# Mutations in a minibinder against bacterial thiol reductase thioredoxin

The target is a bacterial thiol reductase thioredoxin.

Target sequence: MDINRQYAAREPSRAEIDALTEPLVLEFGAPWCGYCREMQPLLEAALSNYSGVRHLKIEDGKGRRLGRLFGVKLWPTLIFMRNGEEMERLVRPDSAESIGAAMKKAFVPA

Starting binder sequence: SKELIEVLSKLSVKEVYDWFWEEYGNVQTGYNFIKELREIAKKHPKLAKKADRVIKKLKKKIEKIESQ

All structures and binding effects described here are computed predictions, and none has been measured.

1. The first variant carries N32L, in helix 3 of the binder, where the asparagine only grazes target W32. When this mutation is introduced into the starting design, predicted binding holds steady. The leucine rests against W32, but the salt bridge between binder E22 and target R65 disappears. The two changes may offset each other, or both may matter little. The mutation is not kept.

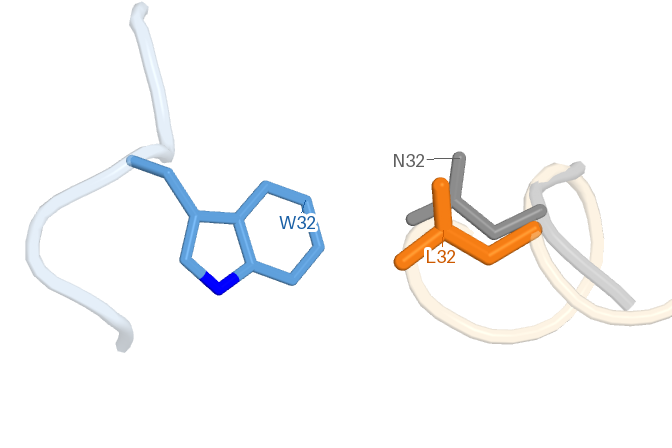
N32L beside target W32, with the old side chain in gray, the new one in orange and the target in blue. Only one of the repeated predictions is pictured each time, with dashes for its possible hydrogen bonds; a bond that most other predictions lack is treated as absent in the text.

2. E23M replaces a helix 2 glutamate whose backbone forms a hydrogen bond with the backbone of target G63. The binder with E23M should bind far less avidly than the starting design. It cannot be placed reliably on the target. Methionine could make the same backbone bond, so the loss may reflect removal of a negative charge near target K62, R65 and R68.

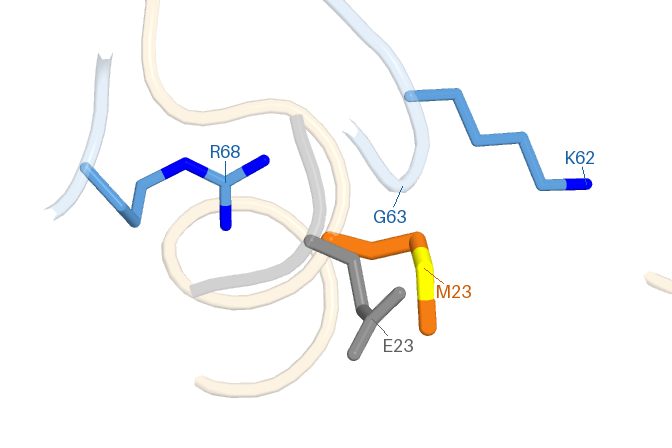
E23M with target K62, G63 and R68.

3. E23K puts a positive charge at the same binder position, opposite target G63. The predicted result is a large loss of affinity. No dependable model of the complex emerges, but repulsion between the lysine and this basic stretch of the target is a plausible cause.

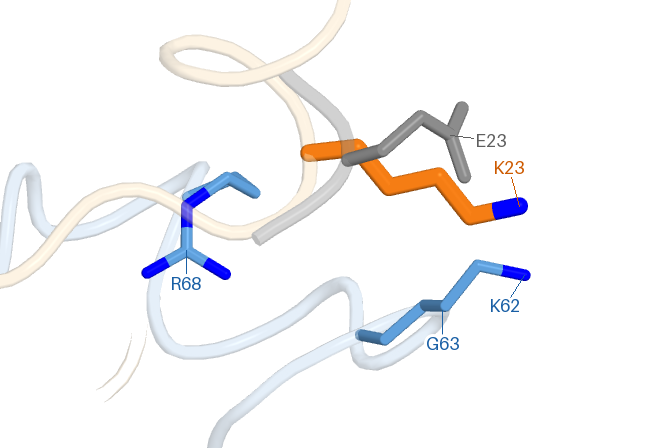
E23K, overlaid on the earlier design's pose, with target K62, G63 and R68.

4. E3A removes the helix 1 carboxylate that forms a salt bridge with target K62. When it is introduced into the starting design, predicted binding declines. The variant's position on the target is uncertain. Alanine cannot pair with K62, which probably accounts for the decline, and E3 stays.

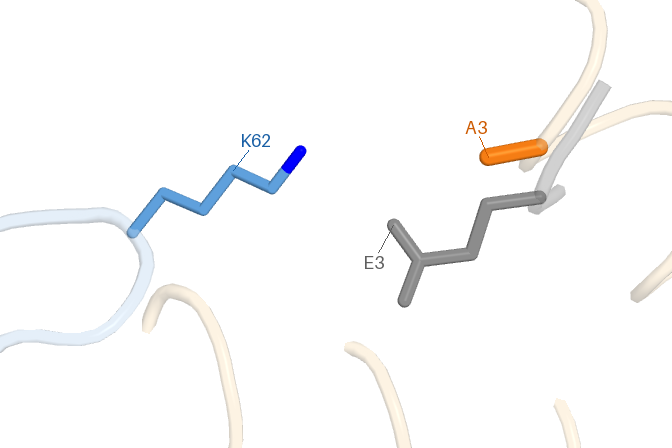
E3A with target K62.

5. N26A shortens a residue in the binder loop between helices 2 and 3, where the asparagine lies against target K73 and W75. The binder with N26A should bind more avidly than the starting design. The alanine keeps only the contact with W75. A methyl group may suit the tryptophan ring better than a polar amide, which is costly to strip of water. This variant becomes the best design so far.

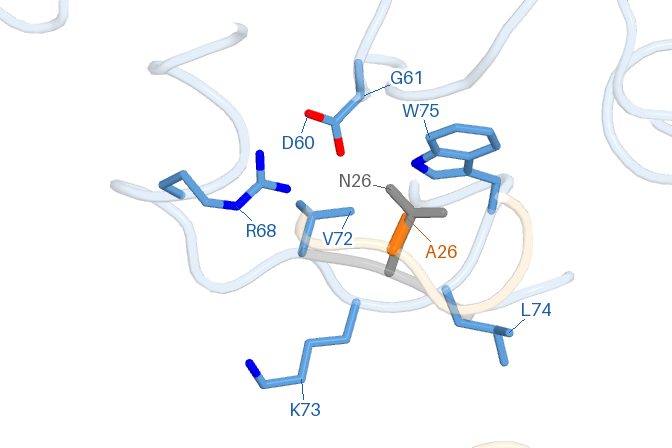
N26A among target residues including V72, K73, L74 and W75.

6. Y24K replaces the helix 2 tyrosine that leans on target K62. A large affinity loss is predicted relative to the N26A design. The variant has no well-defined binding mode. The likely explanation is that an aromatic ring can lie along the hydrocarbon part of K62, whereas a second lysine brings like charges together.

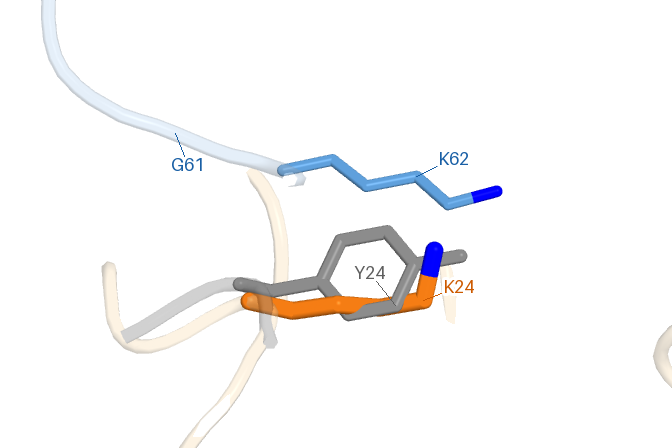
Y24K, overlaid on the earlier design's pose, with target G61 and K62.

7. W21Y puts a smaller aromatic ring in helix 2, where the tryptophan makes only glancing contact with target R68 and K73. When it is introduced into the best design so far, predicted binding declines sharply. No reliable complex is obtained, and the slight original contacts do not explain so large an effect. The tryptophan may help hold this part of the binder in shape.

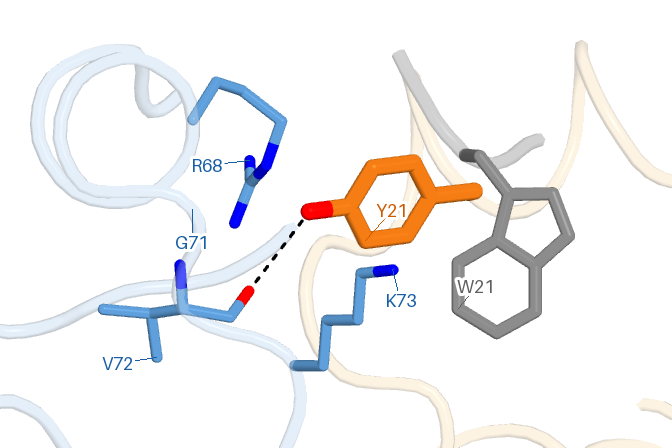
W21Y with target R68, G71, V72 and K73.

8. E22K reverses the charge of the helix 2 residue that forms a salt bridge with target R65. The binder with E22K should bind less avidly than the best design so far. The lysine loses the bridge and merely brushes target R68, while binder I65 gains contact with target L74. A positive charge beside two arginines probably outweighs that gain.

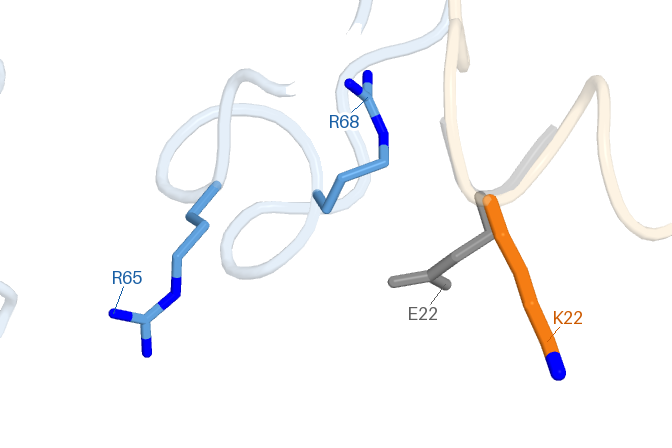
E22K with target R65 and R68.

9. E22L exchanges the same glutamate, the partner of target R65, for an uncharged side chain. The prediction is a gain in affinity. The salt bridge is gone, but the backbones of binder L22 and E23 now both form hydrogen bonds with target R68. Leucine favors helices and may settle the end of helix 2 against that arginine without the repulsion expected of lysine. E22L joins N26A in the best design so far.

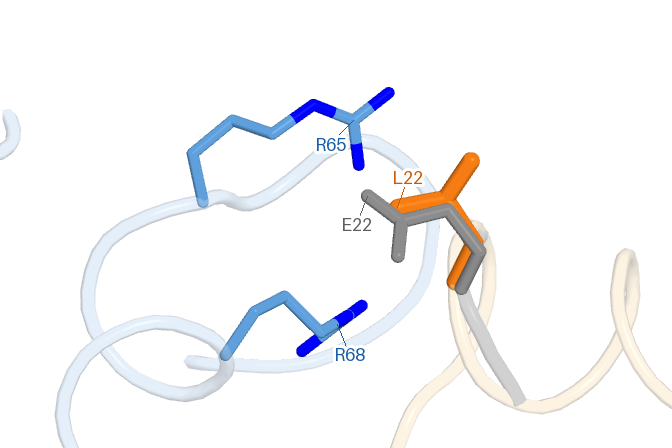
E22L with target R65 and R68.

10. L22D/V27A/T29Y alters helices 2 and 3 together. Binder L22 bonds through its backbone to target R68, binder V27 pairs its backbone with that of target K73 and touches L74, and binder T29 sits against target W32 and W75. When these mutations are introduced, predicted binding falls steeply, and the variant finds no clear placement. Lost packing at position 27 or crowding at position 29 could contribute, but none of the three mutations can be singled out.

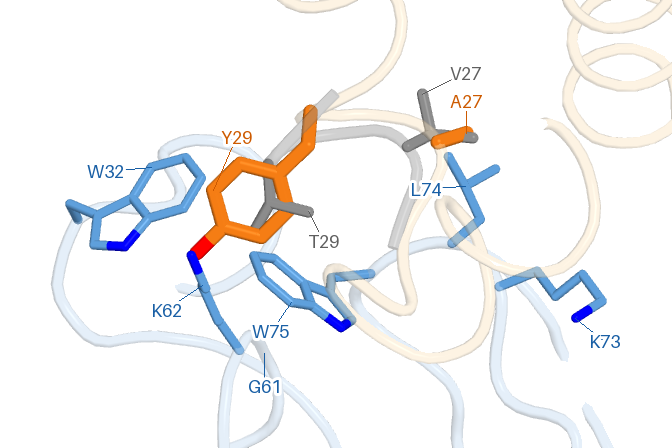
T29Y and V27A with target residues including W32, K73, L74 and W75.

11. Q28N shortens a helix 3 glutamine that contacts target W32 and W75 and forms a hydrogen bond with the W75 backbone. The binder with Q28N should bind far less avidly than the best design so far. Asparagine makes the same contacts, so these do not explain the result. One possibility is that the shorter side chain reaches the target backbone only with strained geometry.

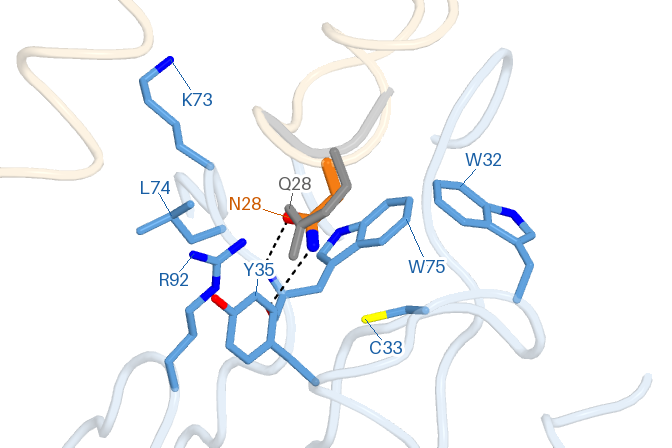
Q28N with target residues including W32, C33, L74 and W75.

12. G25I adds a branched side chain to the binder loop, where the glycine lightly touches target R68, V72 and K73. A large loss of affinity is predicted. The bound arrangement is unresolved. There may be no room for a side chain here, or the turn may need backbone angles that only glycine adopts easily.

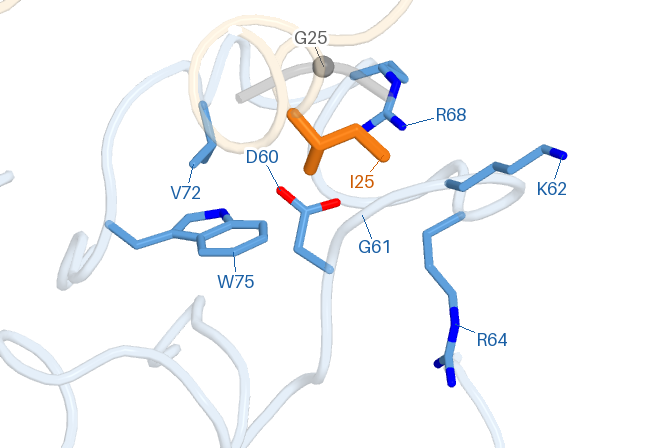
G25I, overlaid on the earlier design's pose, with target residues including D60, R68, V72 and W75.

13. E3Y/T29W/K61Y places an aromatic residue in each of helices 1, 3 and 4. Binder E3 pairs with target K62, binder T29 touches target W32 and W75, and binder K61 has no persistent target contact. When the set is introduced into the best design so far, predicted binding declines sharply, leaving no trustworthy model of the interface. Loss of the E3 salt bridge would fit the E3A result, although the two other mutations may also contribute.

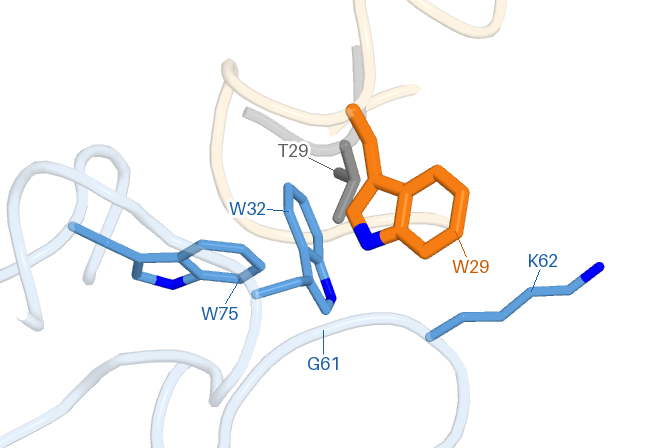
T29W with target W32, G61, K62 and W75.

14. W21A removes the ring of binder W21, which in the best design so far lies against target K73 and bonds through its backbone to target R68. The binder with W21A should bind far less avidly. Its contacts cannot be assigned with confidence. Since neither alanine nor tyrosine substitutes, the size and shape of the indole probably matter, either against K73 or within the binder.

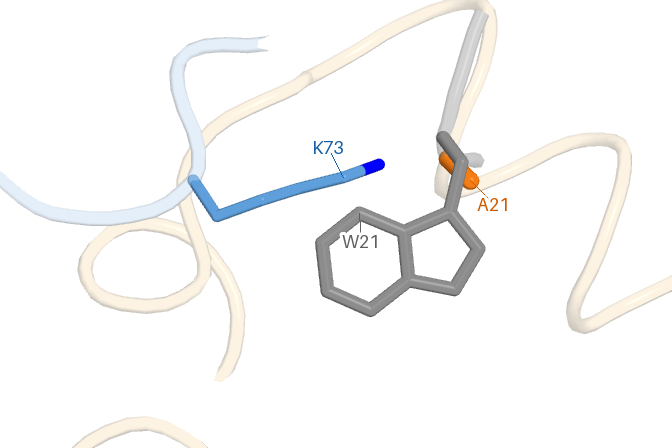
W21A with target K73.

15. V27Q replaces the helix 3 valine that rests on target L74 and shares a backbone hydrogen bond with target K73. The computed outcome is a large affinity loss. No convincing docked arrangement results. A flexible, polar glutamine is probably a poor partner for L74 and may also loosen the adjacent backbone pairing.

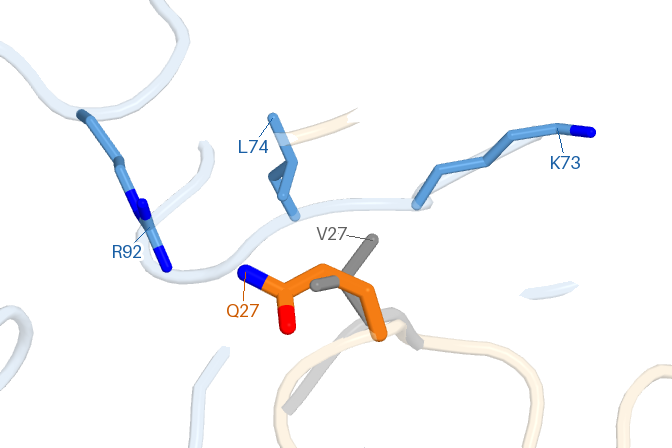
V27Q with target K73, L74 and R92.

16. E23M is now made in the N26A/E22L design, where binder E23 has a salt bridge with target R65 as well as backbone hydrogen bonds to target G63 and R68. When it is introduced here, predicted binding again drops steeply, and the binder's placement is uncertain. Methionine cannot form the salt bridge, which supports the inference that charge matters at this position.

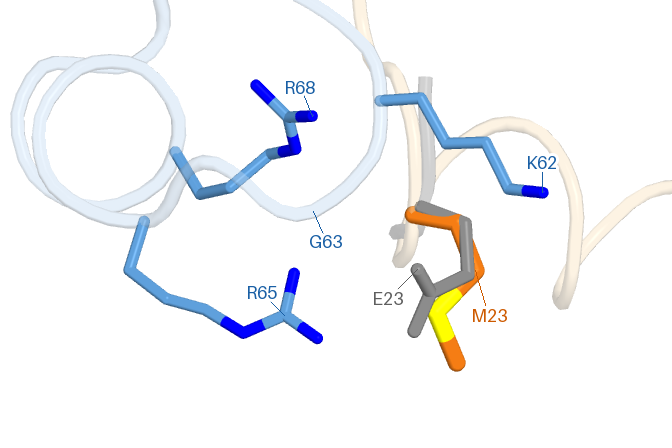
E23M, overlaid on the earlier design's pose, with target K62, G63, R65 and R68.

17. T29E/I62M/E66L changes one residue in helix 3 and two in helix 4. Binder T29 touches target W32 and W75, binder I62 has no lasting target contact, and binder E66 forms a salt bridge with target R92. This variant should bind more avidly than the best design so far. Binder E29 keeps both tryptophan contacts, reaches target G61 and forms a hydrogen bond with the backbone of target K62. Binder L66 trades the salt bridge for contact with target L74, while M62 stays off the interface. The new hydrogen bond and nonpolar contact may both help, but their shares cannot be separated. All three mutations are carried forward.

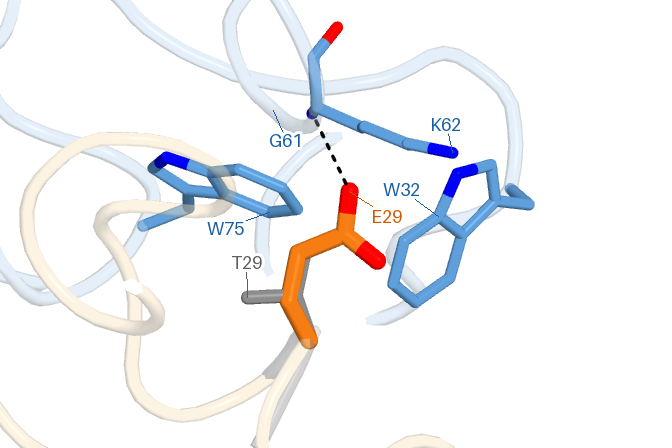
T29E with target W32, G61, K62 and W75.

18. E23D keeps the charge but shortens the binder glutamate, which now touches target K62, pairs with R65 and makes backbone hydrogen bonds to G63 and R68. A large affinity loss is predicted. The aspartate keeps the G63 bond but forms its salt bridge with K62 instead of R65. Binder residues 21, 22 and 23 all lose their bonds to target R68, and binder W21 leaves target K73. Charge alone thus seems insufficient, and the reach of glutamate probably keeps the end of helix 2 in position.

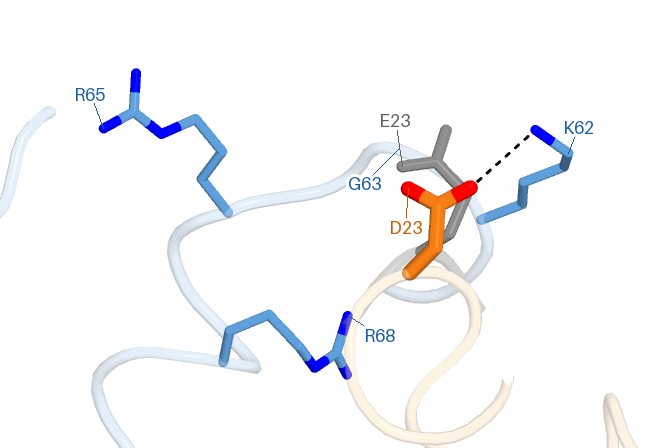
E23D with target K62, G63, R65 and R68.

19. E3R/G25S/I65L changes three separate sites. Binder E3 pairs with target K62, G25 sits in the binder loop near target R68 and V72, and binder I65 in helix 4 lies against target K73 and L74. When these mutations are introduced into the best design so far, predicted binding declines sharply, with no reliable bound structure. Repulsion from K62 and loss of the glycine would both agree with earlier variants, but no individual effect is isolated.

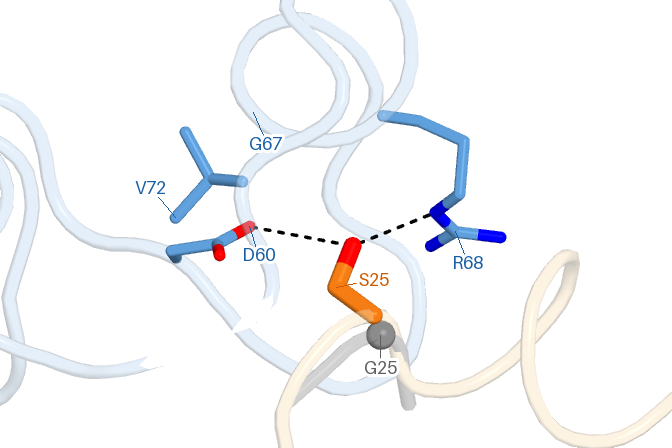
G25S with target D60, G67, R68 and V72.

The best design overall is variant 17, which carries E22L/N26A/T29E/I62M/E66L. It is predicted to bind far better than the starting design, and its interface is modelled with confidence.

Final binder sequence: SKELIEVLSKLSVKEVYDWFWLEYGAVQEGYNFIKELREIAKKHPKLAKKADRVIKKLKKKMEKILSQ

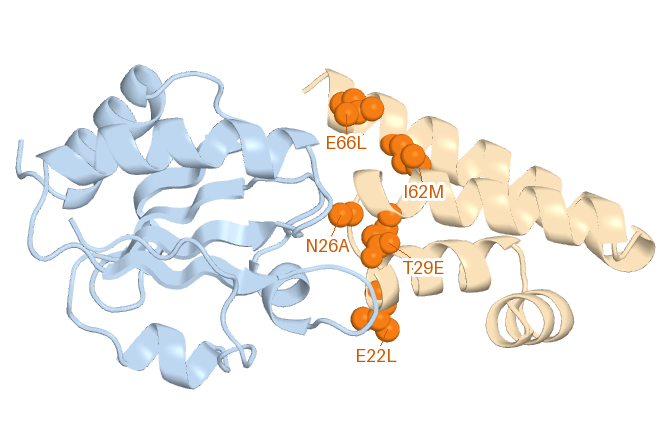
The final complex, with the target in pale blue, the binder in pale orange and the side chains that differ from the start as orange spheres.

The predictions favor a binder that engages two neighboring target surfaces. The first is the basic stretch containing K62, G63, R65 and R68. Here the binder does best with glutamate at position 23, where both charge and length appear to count, supported by glutamate at 3 and tyrosine at 24 against target K62. The backbone of binder residues 21 to 24 holds target R68, with tryptophan preferred at 21. At binder position 22, leucine is favored over glutamate even though it gives up a salt bridge.

The second surface comprises target W32, K73, L74 and W75. Facing it, the predictions favor a compact binder loop with glycine at 25 and alanine at 26, followed by valine at 27 and glutamine at 28, both of which bond to the target backbone. Glutamate at 29 and leucine at 66 extend the interface, although they are supported only as a set with methionine at 62. Isoleucine at 65 adds nonpolar contact but is not tested alone. The predictions argue against lysine at binder positions 22 to 24, removal of the acid at 3 or 23, shorter side chains at 21, 23 or 28, bulk at 25, and a long polar residue at 27.